User: A tryptophan on a strand of ribosomal silencing factor RsfS, from Bacillota, marks the site this nanobody covers.

Target: MDTENFKNEIVEVLKEKKAKDLISIEVRDVTTLTDYFVICTGTSDRHRKSMADDVQEKAEALGMTVSMPVEGYNQSKWILIDCMDVVVNIFEKETRSRYNLEKLWSDGVLEEIRENNKEEKK

Starting nanobody: QLQLVESGGGLVQAGGSMRLSCAASGTISDYIMGWHRQAPGKQRELVARIRSGISVYDDSVKGRFTISRDNTKNTVYLQMNSLKVEDTAVYYCAAASVRSLLKPPGGADYWGQGTQVTVSS

Backbone model:
Amino acid sequence: MDTENFKNEIVEVLKEKKAKDLISIEVRDVTTLTDYFVICTGTSDRHRKSMADDVQEKAEALGMTVSMPVEGYNQSKWILIDCMDVVVNIFEKETRSRYNLEKLWSDGVLEEIRENNKEEKK
Amino acid sequence: QLQLVESGGGLVQAGGSMRLSCAASGTISDYIMGWHRQAPGKQRELVARIRSGISVYDDSVKGRFTISRDNTKNTVYLQMNSLKVEDTAVYYCAAASVRSLLKPPGGADYWGQGTQVTVSS
């Protein structure tokens, strides 16, 4: 599967799970670590773990390699799922602001993922 | 606790070749593996880093050094060709999680004790 198509499938899983502030950053021309960072915020420990679980299940269903162990799963403030060509980051809100990966990797190509059809009440 | 043990160092003439090995006490497939070196009186510096076949090299060693890994043997290698006197250093194996590399100031989670490489003219 093409890496961009794989990234888009992961983004759809996160949208369905109601991830907040979901973005991707294309970094293939910036670093050799991966082609894409996917970054989002979850509202609770359970929400972040559930998103991580679904990302892992989707990646495996698509036949992609997922590096194990999933980093940060137990503390759930910053869960990283390493799918090789796509690295998924699921943050608690304040932890996301502290590490500010968006700024650190700003030489990449950022895409904000629109939540256009499901504006939540609180 | 991942333990890393380097081997393969020693004395070599300039222009020669040497292969370093790093044996890990456990699974390395989830780590970004790297080699660093520290010359006398200098700070430790990155030499090479590999994650699943994607390698990054310091400019001073590009084209001369090759990092590789064998996940089934939990071993990382550094093939050093066209060695120069300035390559003389203690070489350290390192393992880093992806998060550790993404966080400032970036680093490694585990270090070996090092192996001496001495290049004589």

How do they meet?

Model: All structures and binding effects here are computed by a model, not measured. Numbering runs sequentially along each chain, without an antibody scheme. The binder's CDR3 lies across that tryptophan, target Trp78, and hydrophobic residues nearby, while its backbone hydrogen-bonds to target Glu71. In CDR2, Arg51 forms a salt bridge with target Asp82.

User: What does the first trial, Ser97→Thr/Lys103→Tyr in CDR3, do?

Model: Computed binding goes up, making this the incumbent, the design that further swaps build on. Lys103 lay against target Trp78 and Tyr99; the tyrosine meets target Tyr99, Leu101 and Leu104, a helical patch that plausibly suits a ring. Position 97 only grazes target Glu71 either way, but neither swap is tested alone.

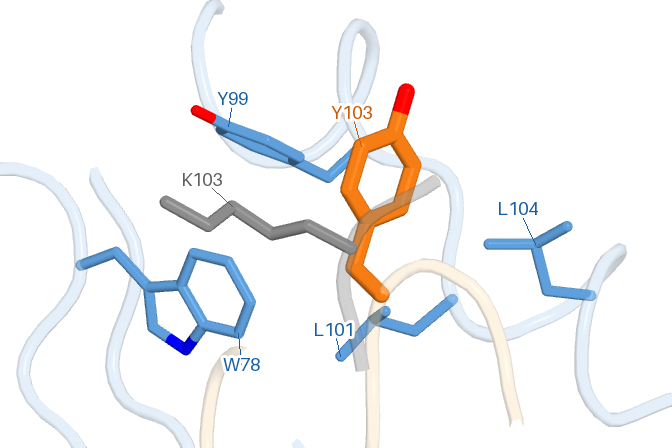
Lys103→Tyr, old side chain gray and new orange, with target Trp78, Tyr99, Leu101 and Leu104 in blue. Throughout, dashed lines are the polar contacts of just the one model drawn; the text follows the consensus of the predictions, so the two can differ.

User: And Ser52→Tyr/Pro105→Trp?

Model: Computed binding goes down. In CDR2, Tyr52 keeps serine's hydrogen bond to target Ser67 and adds one to target Asp82. In CDR3, the new tryptophan touches target Leu104, where proline touched target Trp105, which binder Leu102 also loses. Either bulky replacement could be responsible.

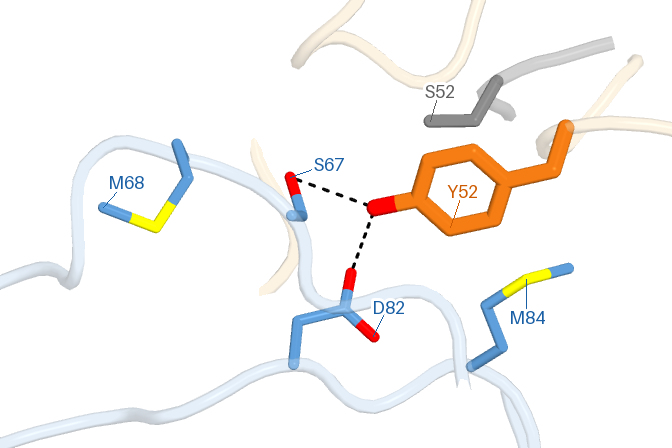
Ser52→Tyr beside target Ser67, Met68, Asp82 and Met84.

User: What about Ile54→Leu/Val56→Ile in CDR2?

Model: The pair lowers computed binding. Position 56 still rests on target Thr32, but Leu54 loses isoleucine's contact with target Met84, so the branching there may matter.

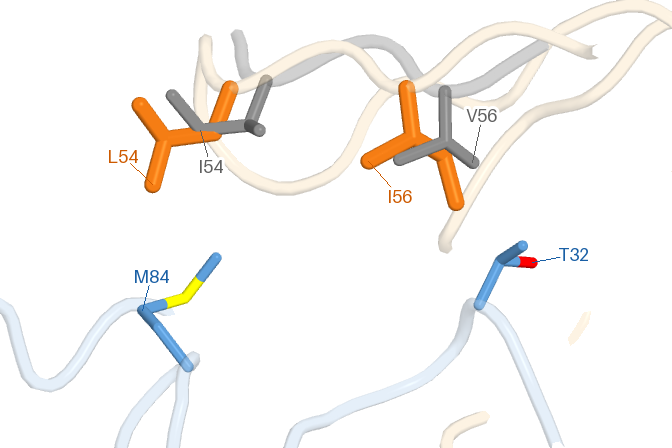
Ile54→Leu/Val56→Ile with target Thr32 and Met84.

User: How does Leu101→Trp in the binder's CDR3 fare?

Model: Computed binding falls. The tryptophan retains leucine's contact with target Leu33 and reaches target Trp105, but binder Asp30, Ser52 and Ile54 lose contacts with target Pro69, Ser67 and Met84, respectively. The large ring may nudge the other loops away.

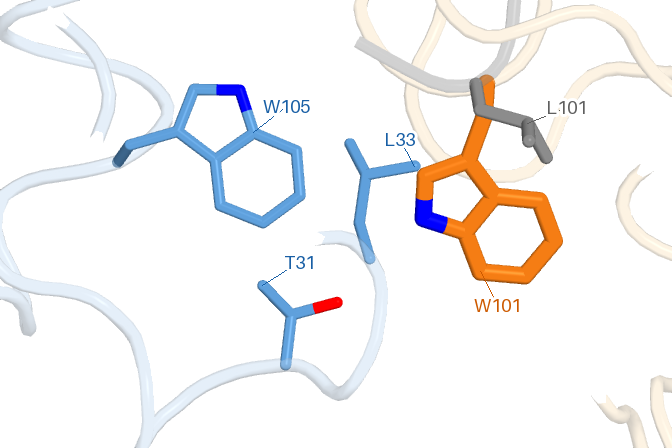
Leu101→Trp near target Thr31, Leu33 and Trp105.

User: And Arg99→Ser, in the same loop?

Model: Computed binding rises, and this becomes the incumbent. Arginine's salt bridge to target Glu71 gives way to a serine hydrogen bond, while the backbone bond to that glutamate and packing against target Trp78 persist. Binder Val98 also gains target Met68. A compact polar residue may let the loop settle better against the strands.

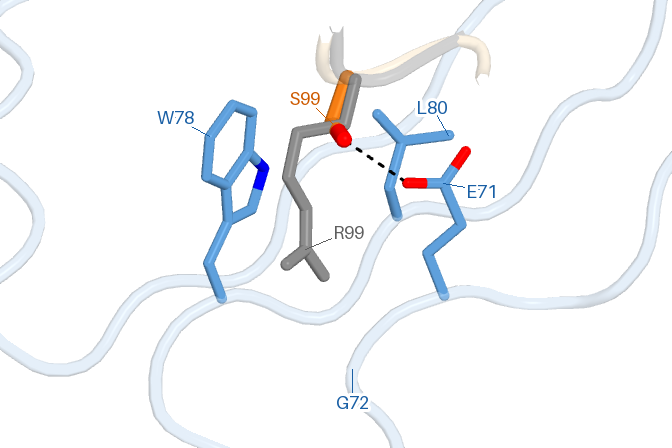
Arg99→Ser with target Glu71, Trp78 and Leu80.

User: What comes of Val98→Ala/Pro105→Gly?

Model: Computed binding drops sharply, and no reliable pose emerges. Val98 sat among target Met68, Leu80, Asp82 and Val87, and Pro105 against target Leu104 and Trp105. Trimming both probably removes packing and loosens CDR3.

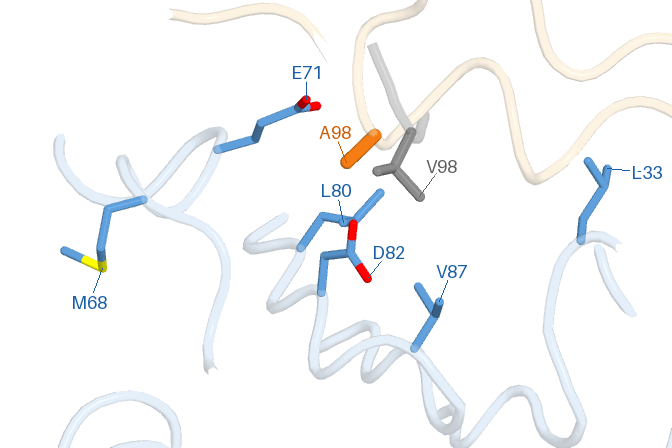
Val98→Ala with target Met68, Leu80, Asp82 and Val87.

User: What about Arg51→Leu/Leu102→Tyr?

Model: Computed binding goes far down, leaving the binder's placement uncertain. Leucine cannot reproduce Arg51's salt bridge to target Asp82 or its hydrogen bonds to the backbone of target Leu33 and Met84. Tyrosine may also fit poorly where Leu102 met target Phe37; the effects cannot be separated.

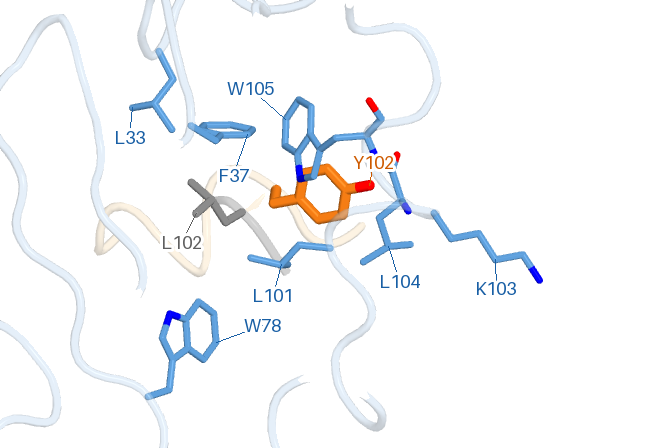
Leu102→Tyr, laid onto the earlier design's pose, near target Phe37, Trp78 and Trp105.

User: And Asp30→Pro/Arg51→Ala?

Model: There is a large fall in computed binding, and the nanobody docks differently. Position 30, in CDR1, leaves target Pro69 and just brushes target Leu33, while Ala51 lands on target Leu104 and Trp105. Both trials removing Arg51 suggest that it anchors the pose, though neither isolates it.

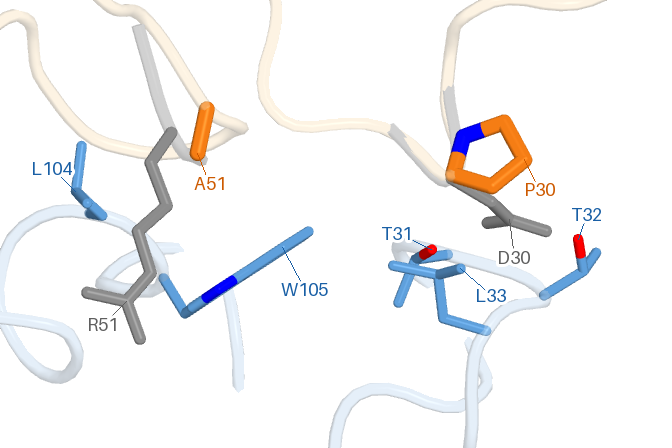
Asp30→Pro/Arg51→Ala, the old binder laid onto the new pose, with target Leu33, Leu104 and Trp105.

User: What does Ser99→Val do?

Model: It sends computed binding steeply down, with no dependable pose. Serine and arginine both offered target Glu71 a polar partner. Valine cannot, and its branched shape may also disturb the backbone hydrogen bond.

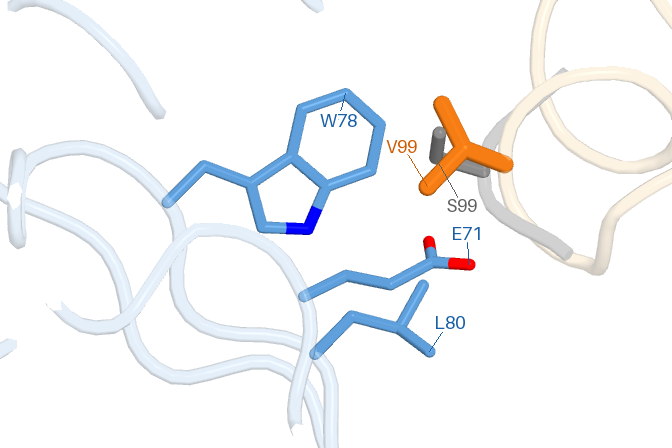
Ser99→Val with target Glu71, Trp78 and Leu80.

User: How about Ser52→Thr?

Model: Computed binding declines. The hydrogen bond to target Ser67 survives, but binder Val98 loses target Met68. The added methyl may shift the fit, although the local contacts show no cause.

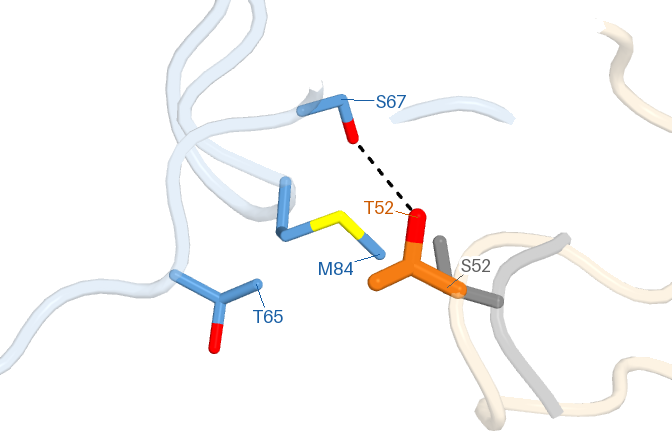
Ser52→Thr beside target Thr65, Ser67 and Met84.

User: And Ser52→Pro/Leu101→Phe?

Model: Together they bring computed binding down. Proline touches target Ser67 and Met68 but lacks serine's hydrogen bond, and binder Ile32 and Val98 both lose that methionine. Phe101 simply keeps leucine's contact with target Leu33.

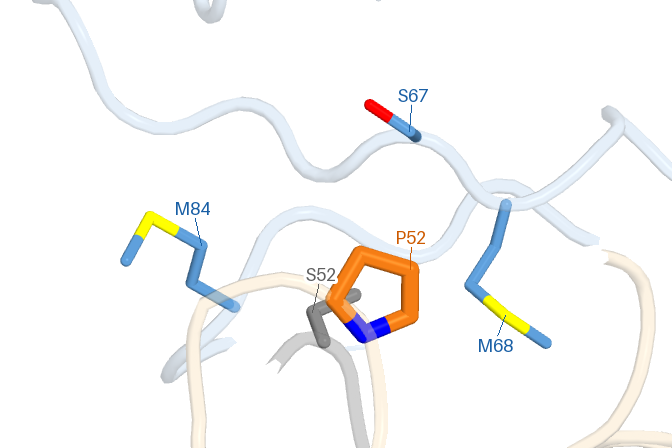
Ser52→Pro beside target Ser67, Met68 and Met84.

User: What happens with Val98→Ile/Pro105→Tyr?

Model: Computed binding ends up below the incumbent's. Ile98 keeps target Leu80 and gains target Leu33, but gives up target Met68, Asp82 and Val87. Tyr105 covers the same helical residues as proline. Poorer seating on the strands is one possible cause.

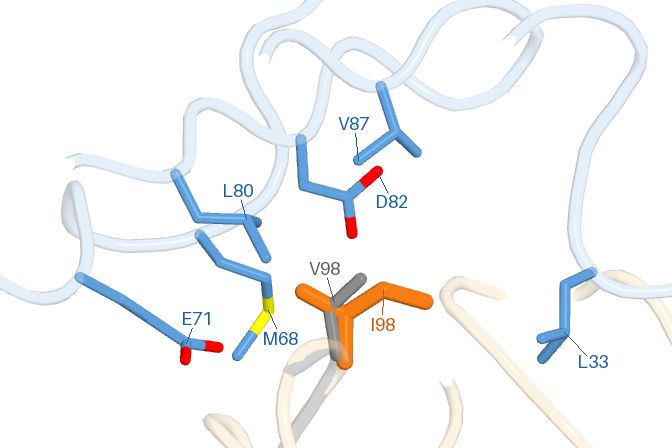
Val98→Ile with target Leu33, Met68, Leu80, Asp82 and Val87.

User: And Ser52→Arg?

Model: Computed binding goes down. Arginine lies against target Thr65 and Met84 without the hydrogen bond to target Ser67, and binder Ile32 and Val98 lose target Met68. This position seems to prefer serine's small, unbranched side chain.

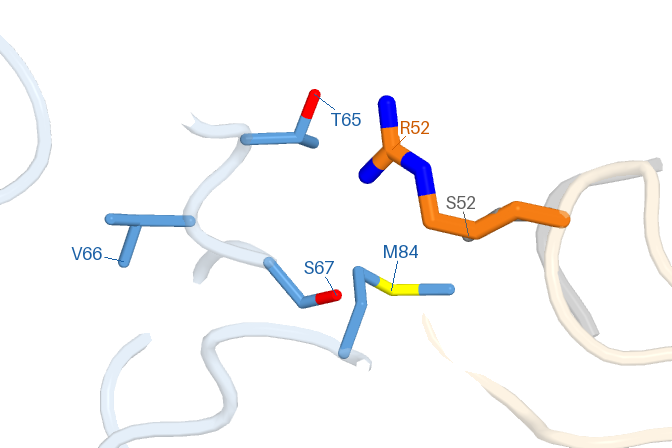
Ser52→Arg beside target Thr65, Val66, Ser67 and Met84.

User: What about Val98→Leu/Gly106→Asn?

Model: Computed binding goes up, giving a new incumbent. Leu98 trades target Met68 for Leu33 while holding target Leu80, Asp82 and Val87, and binder Ser99 and Leu102 gain target Leu80 and Trp78, respectively. Asn106 skims target Thr31, where glycine had no steady partner. Leucine's longer reach may fill this largely hydrophobic patch better, but the gain belongs to the pair.

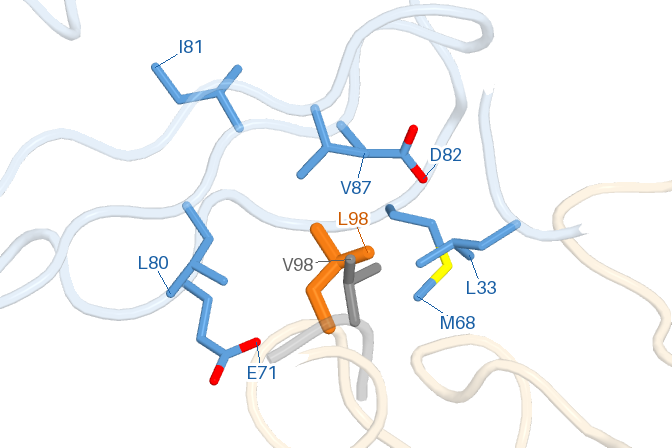
Val98→Leu with target Leu33, Met68, Leu80, Asp82 and Val87.

User: And Ile54→Ala/Tyr103→Phe?

Model: That lowers computed binding. Ala54 loses a faint touch on target Met84, while Phe103 meets target Tyr99, Leu101 and Leu104 just as tyrosine did. The contacts leave the decline largely unexplained.

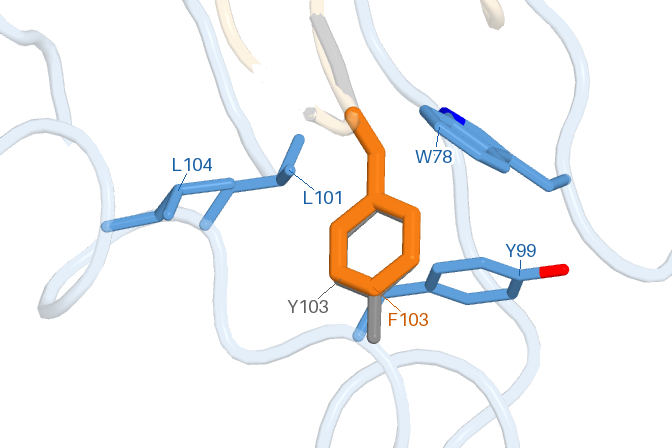
Tyr103→Phe with target Trp78, Tyr99, Leu101 and Leu104.

User: Which design is best overall?

Model: The one carrying Ser97→Thr/Val98→Leu/Arg99→Ser/Lys103→Tyr/Gly106→Asn. Its computed binding is far above the start's, and its interface is predicted with moderate confidence.

Final nanobody: QLQLVESGGGLVQAGGSMRLSCAASGTISDYIMGWHRQAPGKQRELVARIRSGISVYDDSVKGRFTISRDNTKNTVYLQMNSLKVEDTAVYYCAAATLSSLLYPPNGADYWGQGTQVTVSS

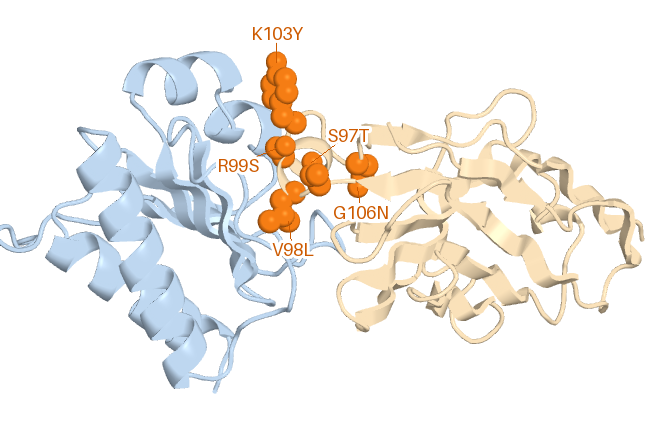
The final complex, target pale blue and binder pale orange, with side chains that differ from the start as orange spheres.

User: What does this target want from a binder?

Model: The predictions favor hydrophobic CDR3 contacts held in place by polar anchors. On the polar side, they favor arginine at binder position 51 for target Asp82, a small hydrogen-bond donor at 99 for target Glu71, and serine at 52. For packing, they favor leucines at binder positions 98, 101 and 102 over target Leu33 and the strands, with binder Tyr103 and Pro105 on the helical patch, although much of that evidence comes from paired swaps.

They disfavor removing the binder's Arg51, placing valine at 99, enlarging 52 or 101, and trimming 98 and 105 together.